Designing a nanobody against an archaeal AsnC family regulator

The surface this nanobody covers is an exposed strand of the target, together with the neighbouring helix and the loop that joins them. The target is an AsnC family transcriptional regulator from Archaea, possibly just one domain of it.

Target sequence: METVYVLINVESGALEPVMKKIAEMKNVKDVAVVTGAYDILARIEGEYITDVLTSVVRGIRQIEGVTYTETLVVVKL

Starting nanobody: QVQLVESGGGSVQAGGSLRLSCAASGVTSGIDSMGWFRQAPGKQREFVAAIRVGDGRTYYADSVKGRFTITRDNAKNTMYLQMDSLKPEDTAVYYCNADVRERPYGYRTYWGQGTQVTVSS

Here is the predicted structure of the unmutated complex.
């Protein structure tokens, strides 16, 4: 099981619609509005990291109003 | 600075063809994907077609499958949309976009200014 966090920025006025669409997506386990340089933080889990990166995160970028995503791959120490 | 410039729009009779181009400039680290969207007056912007740069895989909206073809020239960072068998319902402003890699796993979406396509009965 692979876990990533995605930092997301959105256009003005797009916050709630984007959060709702992200929350409905496959493998999204949590989504929160956050303070700082980004608008939304999402936690995504999947069996294979490549599926998460190419399908789930790309799906987030296709949501109207999303302007930037940055994926943080969890490193287990 | 990344810029996307669409061209090739215009007016055509139903059944005709047009070819749209989208040129990307200012890209320093790579493009993950490029795509076409369209918006008719009073309607939401809708997906038309996309191409994934890494493997060349293409995607089409059901309404345009078999009629539109997306291609890309990697050497010029230019994407094309060949539109055949055009119908009046294809009338819209067509926008290209690109997901540009700014960090290893960070992508920013850029949009062009749009080009008008008008299909007459």
């Amino acid at each position: 099981m692979e876990t990533v966090y995605v930092l997301i920025n959105v256009e003005s006025g797009a916050l709630e619609p984007v959060m709702k669409k992200i929350a409905e997506m496959k493998n999204v386990k949590d989504v929160a509005v956050v303070t700082g340089a980004y608008d939304i933080l999402a936690r995504i889990e999947g069996e294979y990291i490549t599926d998460v990166l190419t399908s789930v995160v790309r799906g987030i970028r296709q949501i109207e109003g999303v302007t930037y995503t940055e994926t943080l791959v969890v490193v287990k120490l | 600075q990344v810029q996307l410039v669409e061209s090739g729009g215009g007016s055509v009779q139903a059944g005709g063809s047009l070819r749209l181009s989208c040129a990307a400039s200012g890209v320093t680290s790579g493009i993950d994907s490029m795509g076409w969207f369209r918006q008719a007056p009073g309607k939401q912007r809708e997906f038309v077609a996309a191409i994934r740069v890494g493997d060349g895989r293409t995607y089409y909206a059901d309404s345009v499958k078999g009629r539109f073809t997306i291609t890309r020239d990697n050497a010029k960072n230019t994407m094309y949309l060949q539109m055949d068998s055009l119908k009046p319902e294809d009338t819209a402003v067509y926008y290209c976009n690109a997901d540009v890699r700014e960090r290893p796993y960070g992508y920013r979406t850029y949009w062009g200014q749009g080009t008008q396509v008008t299909v007459s009965s």

Residues are numbered sequentially along each chain, without an antibody numbering scheme. Every structure here is computed, and every effect on binding is a prediction drawn from the modelled interface, not a measurement.

At the start, the binder's CDR3 loop lies along the strand, where its Tyr105, Tyr107 and Thr109 form backbone hydrogen bonds with the target's Thr71, Thr69 and Thr67. The binder's Arg103 pairs with the target's Glu70, while its Asp32 and Asp99 face the positive charge of the target's helix, which carries Arg58 and Arg61. Each step makes substitutions in the parent, meaning the best binder so far, and is compared with it.

1. What happens on changing tyrosine 107 to phenylalanine in CDR3? Computed binding holds about steady. Either ring rests against the target's Arg61, and the backbone hydrogen bond to the target's Thr69 persists. The tyrosine hydroxyl therefore seems to add little here. With no gain, the starting design remains the parent.

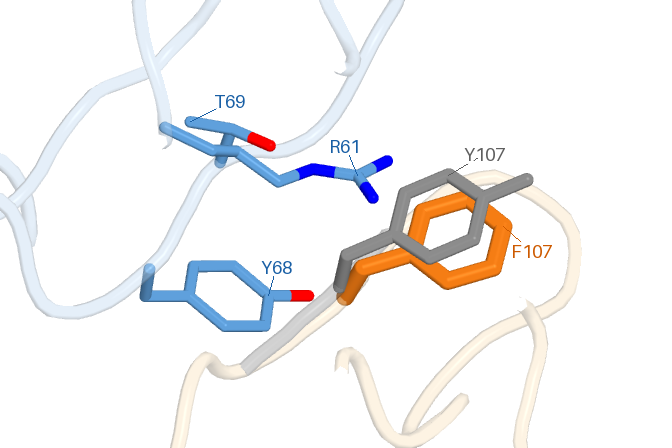
Tyrosine 107 to phenylalanine beside Arg61, Tyr68 and Thr69, with the old side chain gray, the new one orange and target residues blue. In every panel, a dashed line is a polar contact in that particular model; the text counts only contacts that most of the models share.

2. How does the binder fare with glutamate 102 to lysine and arginine 103 to tryptophan, both in CDR3? It underperforms in silico, and no reliable bound arrangement emerges. In the parent, Glu102 only grazes the target's Tyr68, while Arg103 forms a salt bridge with the target's Glu70. Tryptophan cannot supply that charge, a plausible cost, though the charge reversal next door may also matter.

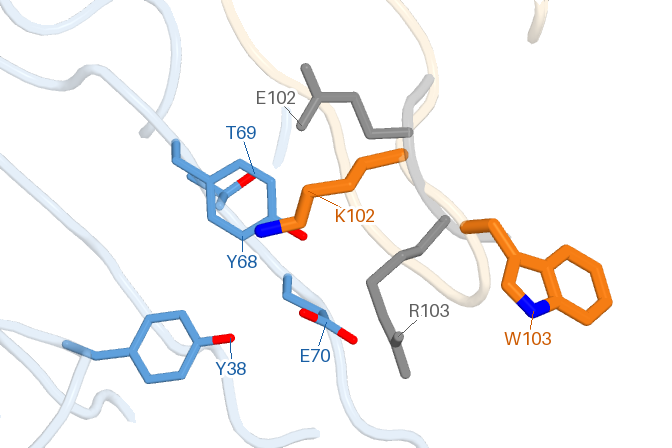
Glutamate 102 to lysine and arginine 103 to tryptophan, laid onto the parent's pose near the target's Tyr68 and Glu70.

3. What does aspartate 99 to asparagine do in CDR3? Computed binding goes down, and the nanobody's placement becomes uncertain. Asp99 lies against the target's Arg61 and forms a salt bridge with it. Asparagine is nearly the same size but neutral, which suggests that the negative charge matters at this spot.

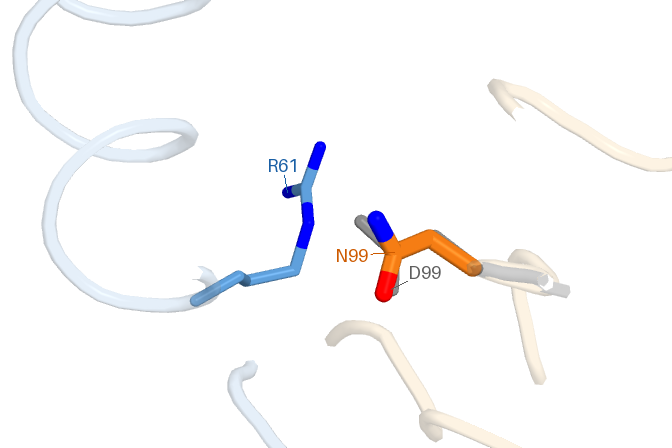
Aspartate 99 to asparagine, laid onto the parent's pose beside the target's Arg61.

4. What follows from arginine 103 to lysine with tyrosine 107 to histidine? The pair underperforms in silico and yields no dependable complex. Lysine keeps the positive charge but lacks the broad, flat end that arginine can offer the target's Glu70. Histidine puts a smaller, more polar ring where tyrosine meets the target's Arg61. Either could be responsible.

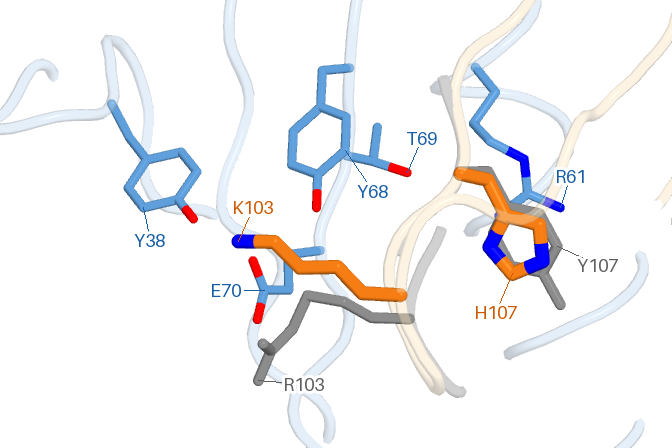
Arginine 103 to lysine and tyrosine 107 to histidine, with the target's Arg61, Thr69 and Glu70.

5. And aspartate 99 to glutamate? Computed binding goes up sharply, and this design becomes the parent. Glu99 keeps both the packing and the salt bridge with the target's Arg61. Elsewhere, the binder's framework Arg45 gains a salt bridge with the target's Glu64, while its Asp32 loses one with Arg61. The extra methylene may let the acid hold its partner while the nanobody settles into a better position.

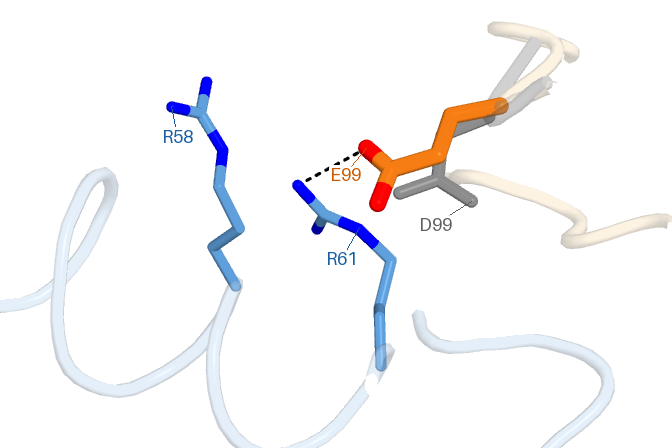
Aspartate 99 to glutamate beside the target's Arg58 and Arg61.

6. What is the effect of arginine 103 to serine plus glycine 106 to aspartate in CDR3? Computed binding goes down steeply, with no trustworthy pose. Serine cannot replace the salt bridge to the target's Glu70. Gly106 skims the target's Tyr68, Thr69 and Glu70, so an aspartate there could add both crowding and repulsion. The two effects cannot be separated.

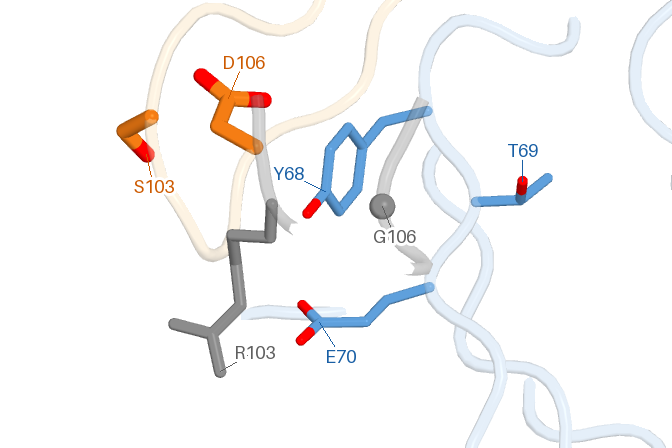
Arginine 103 to serine and glycine 106 to aspartate, laid onto the parent's pose by the target's Tyr68, Thr69 and Glu70.

7. Suppose the substitutions are glutamate 99 to aspartate and threonine 109 to aspartate? The variant underperforms in silico by a wide margin and has no well-defined docking position. Shortening the acid that faces the target's Arg61 undoes step 5, which alone should be costly. Thr109, in CDR3, pairs with the backbone of the target's Thr67, and aspartate generally suits such strand pairing less well.

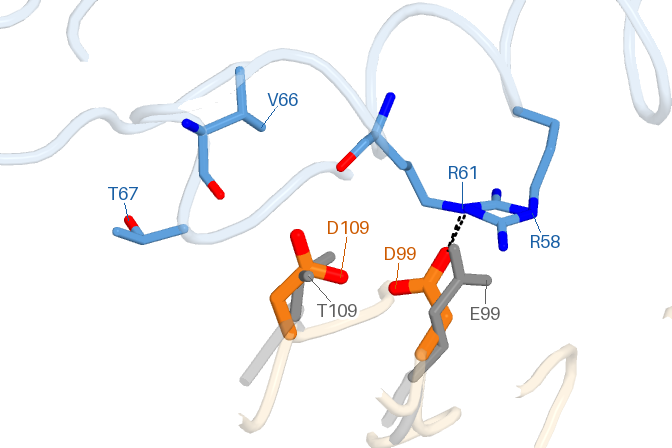
Glutamate 99 to aspartate and threonine 109 to aspartate, with the target's Arg58, Arg61, Val66 and Thr67.

8. How do tyrosine 105 to phenylalanine and tyrosine 107 to leucine work together in CDR3? Computed binding goes down, although both backbone hydrogen bonds survive. Phe105 still touches the target's Thr71 but lacks tyrosine's contact with the target's Leu53. Leu107 still meets the target's Arg61, now without a flat ring. The binder's Arg45 also loses its salt bridge to Glu64, so the cost may be spread over several places.

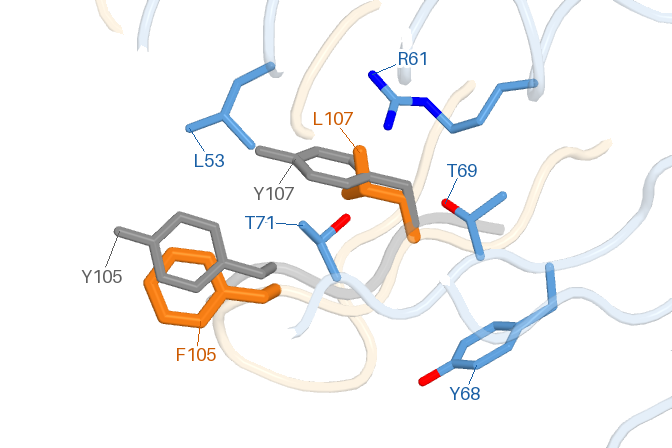
Tyrosine 105 to phenylalanine and tyrosine 107 to leucine, with the target's Leu53, Arg61, Thr69 and Thr71.

9. What about glycine 106 to serine on its own? Computed binding goes down a long way, and the nanobody cannot be placed with confidence. Glycine makes only glancing contact with the target's Tyr68, Thr69 and Glu70, but it sits between two binder residues that bond to the strand. Its lack of a side chain, or its backbone freedom, probably allows that pairing.

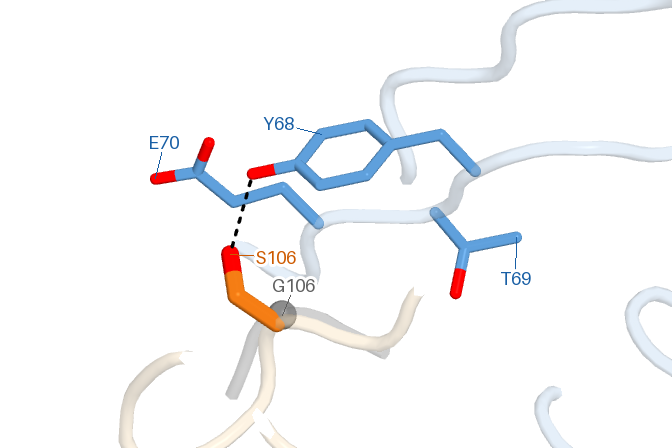
Glycine 106 to serine beside the target's Tyr68, Thr69 and Glu70.

10. Where do tyrosine 105 to leucine and glycine 106 to phenylalanine lead? The design heavily underperforms in silico, with no credible complex. Tyr105 lies against the target's Leu53 and Thr71, and leucine has less reach. Since even serine is poorly tolerated at 106, a bulky ring there could explain the result without any harm from the leucine.

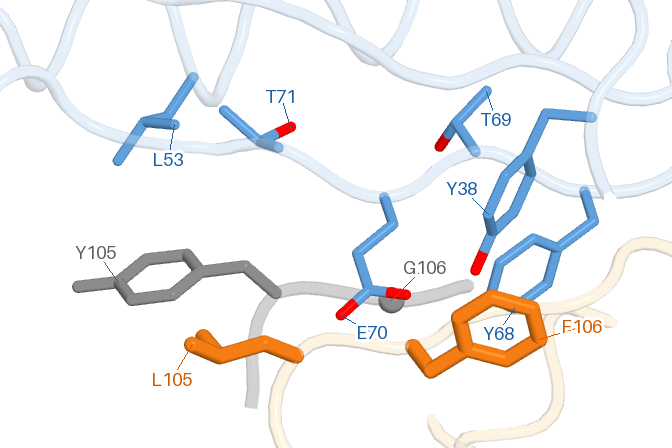
Tyrosine 105 to leucine and glycine 106 to phenylalanine, laid onto the parent's pose near the target's Leu53, Tyr68, Glu70 and Thr71.

11. What comes of glutamate 99 to tyrosine with threonine 109 to glycine? Computed binding goes down drastically, leaving the pose unresolved. Tyrosine cannot form the salt bridge with the target's Arg61, and glycine may loosen the backbone that pairs with the target's Thr67. Both are reasonable suspects, and the first echoes step 3.

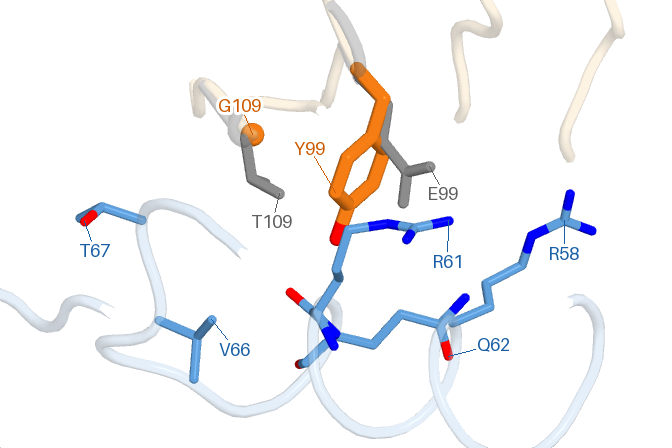
Glutamate 99 to tyrosine and threonine 109 to glycine, laid onto the parent's pose near the target's Arg58, Arg61 and Thr67.

12. How does the design respond to arginine 103 to glutamine and glycine 106 to serine? It underperforms badly in silico, again without a settled pose. Glutamine has no charge to offer the target's Glu70. However, serine at 106 causes a large drop by itself, so this step says little about position 103.

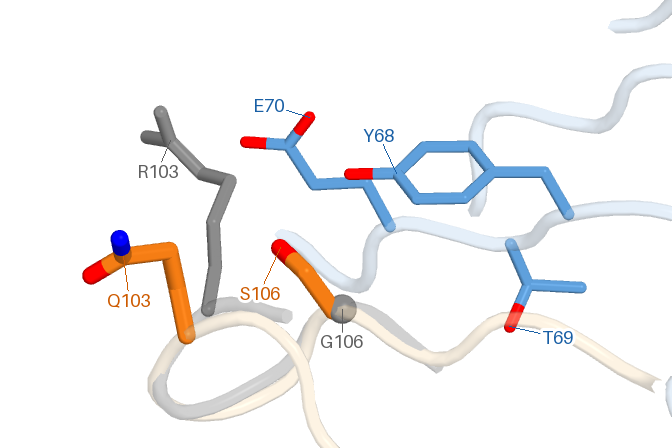
Arginine 103 to glutamine and glycine 106 to serine, with the target's Tyr68, Thr69 and Glu70.

13. What if the pair is glutamate 102 to glycine and tyrosine 105 to leucine? Computed binding goes down greatly, and no convincing arrangement is found. In this parent, Glu102 rests on the target's Tyr68; glycine removes that side chain and may make the loop floppier. Leucine also replaces the ring that touches the target's Leu53 and Thr71, so the cause stays open.

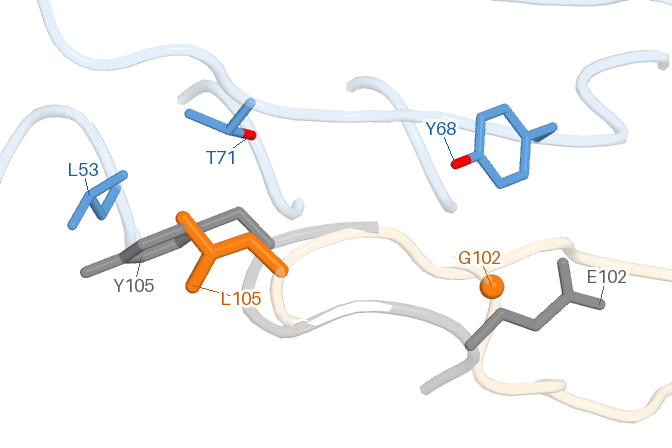
Glutamate 102 to glycine and tyrosine 105 to leucine, with the target's Leu53, Tyr68 and Thr71.

14. What does glycine 106 to proline bring? The variant falls far short of the parent in silico, and its docking is uncertain. Proline adds bulk and locks the backbone just where it passes the target's Tyr68, Thr69 and Glu70. As with serine, the likely problem is that this position needs glycine's small size or flexibility.

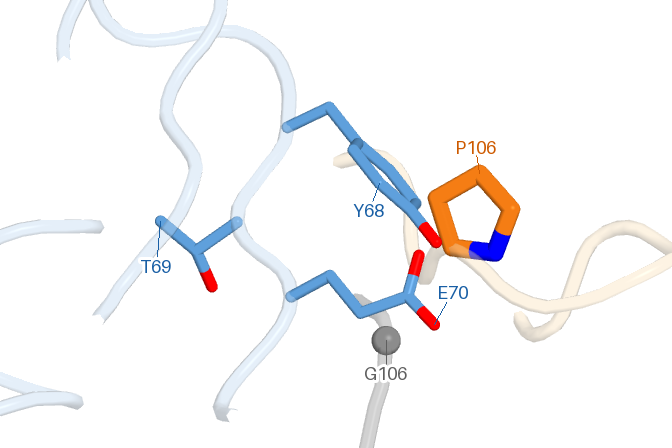
Glycine 106 to proline, laid onto the parent's pose beside the target's Tyr68, Thr69 and Glu70.

15. What results from alanine 50 to leucine in CDR2, with tyrosine 107 to phenylalanine? The design outperforms the parent in silico, and both substitutions are carried forward. Leu50 just reaches the target's Arg58, whereas alanine has no steady contact, and Phe107 keeps tyrosine's contacts. The binder's Arg45 now packs against the target's Glu64, and its Thr109 gains contact with Arg61 and a hydrogen bond to the Val66 backbone. Phenylalanine alone is neutral in step 1, which hints at a role for leucine, but that step has a different parent.

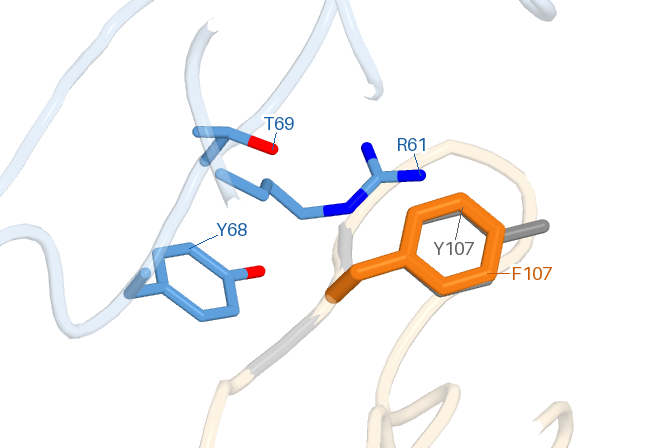
Tyrosine 107 to phenylalanine with the target's Arg61, Tyr68 and Thr69.

16. How do leucine 50 to glutamate and threonine 109 to aspartate turn out? Computed binding goes down severely, with no reliable pose. An acid near the target's Arg58 might look attractive, but it could be awkward to bury. Aspartate at 109 also replaces a threonine that now engages the target's Arg61, Val66 and Thr67. Neither substitution is tested alone.

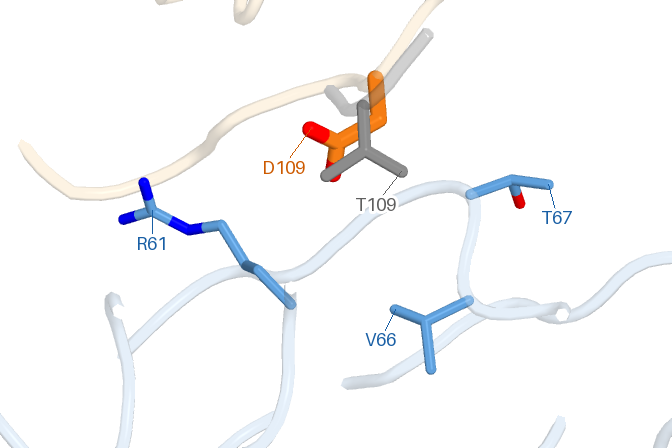
Threonine 109 to aspartate with the target's Arg61, Val66 and Thr67.

17. What happens with arginine 52 to phenylalanine in CDR2 and phenylalanine 107 to alanine? The variant strongly underperforms in silico and lacks a clear bound position. Arg52 has no steady target contact in this parent, whereas Phe107 covers part of the target's Arg61. Losing that ring is the more obvious explanation, though the change at 52 may contribute.

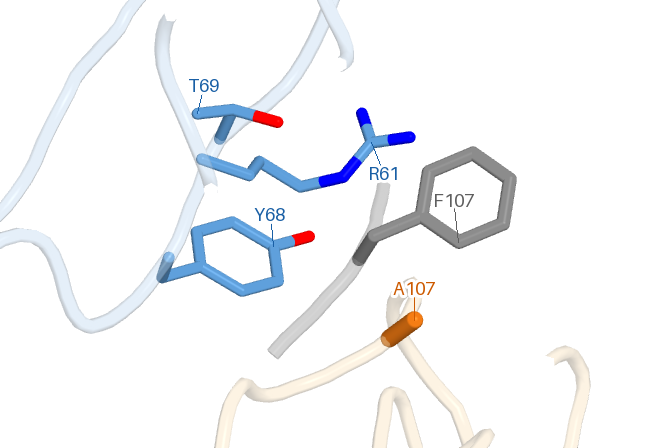
Phenylalanine 107 to alanine, laid onto the parent's pose near the target's Arg61, Tyr68 and Thr69.

18. And arginine 52 to tyrosine with tyrosine 105 to leucine? Computed binding goes up, making this the new parent. Tyr52 lies against the target's Arg58 and hydrogen bonds to it, replacing a residue of like charge with a plausible partner. Leu105 keeps the packing and backbone bond with the target's Thr71, though contact with Leu53 goes, as does the binder's Arg45 packing on Glu64. The credit cannot be divided, but leucine is tolerated here, which casts suspicion on its companions in steps 10 and 13.

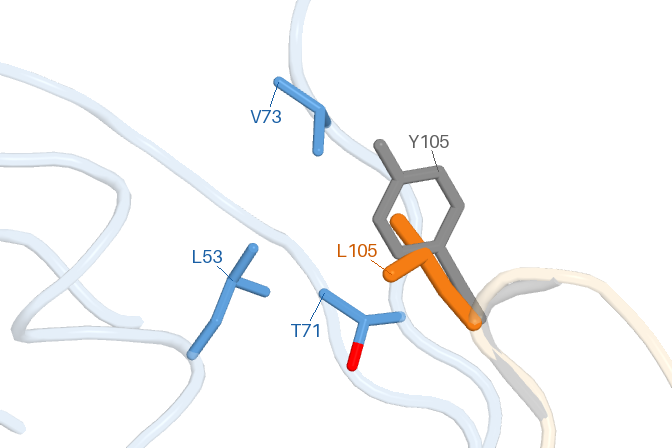
Tyrosine 105 to leucine with the target's Leu53, Thr71 and Val73.

19. What is the outcome of leucine 50 to valine with phenylalanine 107 to leucine? The design underperforms in silico by a large margin, and the parent stays. Valine loses the light touch on the target's Arg58, while Leu107 retains contact with the target's Arg61 and the backbone bond to Thr69. These small contact changes do not explain so large a drop, although leucine at 107 also accompanies the decline in step 8.

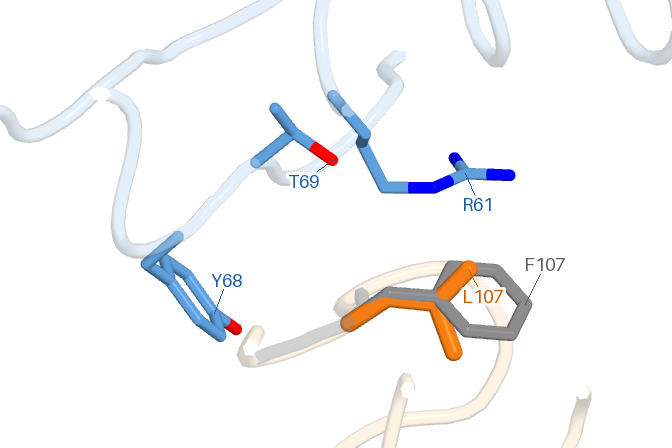
Phenylalanine 107 to leucine with the target's Arg61, Tyr68 and Thr69.

The best design overall comes from step 18. It carries Leu50, Tyr52, Glu99, Leu105 and Phe107 and far outperforms the starting nanobody in silico, though its predicted interface is only moderately confident.

Final nanobody: QVQLVESGGGSVQAGGSLRLSCAASGVTSGIDSMGWFRQAPGKQREFVALIYVGDGRTYYADSVKGRFTITRDNAKNTMYLQMDSLKPEDTAVYYCNAEVRERPLGFRTYWGQGTQVTVSS

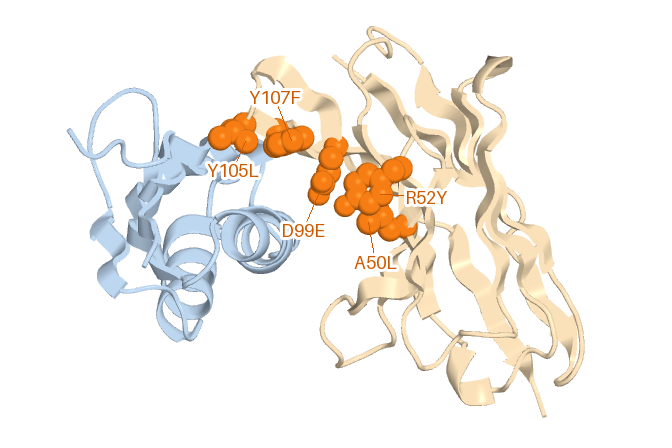
The whole final complex, with the target pale blue, the binder pale orange and the side chains that differ from the start as orange spheres.

For this target, the predictions favor a CDR3 that pairs with the exposed strand through the backbones of binder positions 105, 107 and 109, with glycine at 106. Tyrosine or leucine can serve at 105. Keeping Thr109, along with Glu102 and Arg108 against the target's Tyr68 and Arg103 against its Glu70, is the cautious choice, although none of these is varied alone.

On the helix, the predictions favor an acid at binder position 99, with glutamate well ahead of aspartate; in the final model it bridges to both Arg58 and Arg61 of the target. Tyrosine or phenylalanine suits 107, against Arg61. Leu50 and Tyr52, near the target's Arg58, each arrive as part of a favorable pair, and the binder's framework Phe37 rests on the target's Gln62. The computed results argue against replacing Gly106 or neutralizing position 99 and, less firmly, against smaller side chains at 107 or giving up Arg103 or Thr109.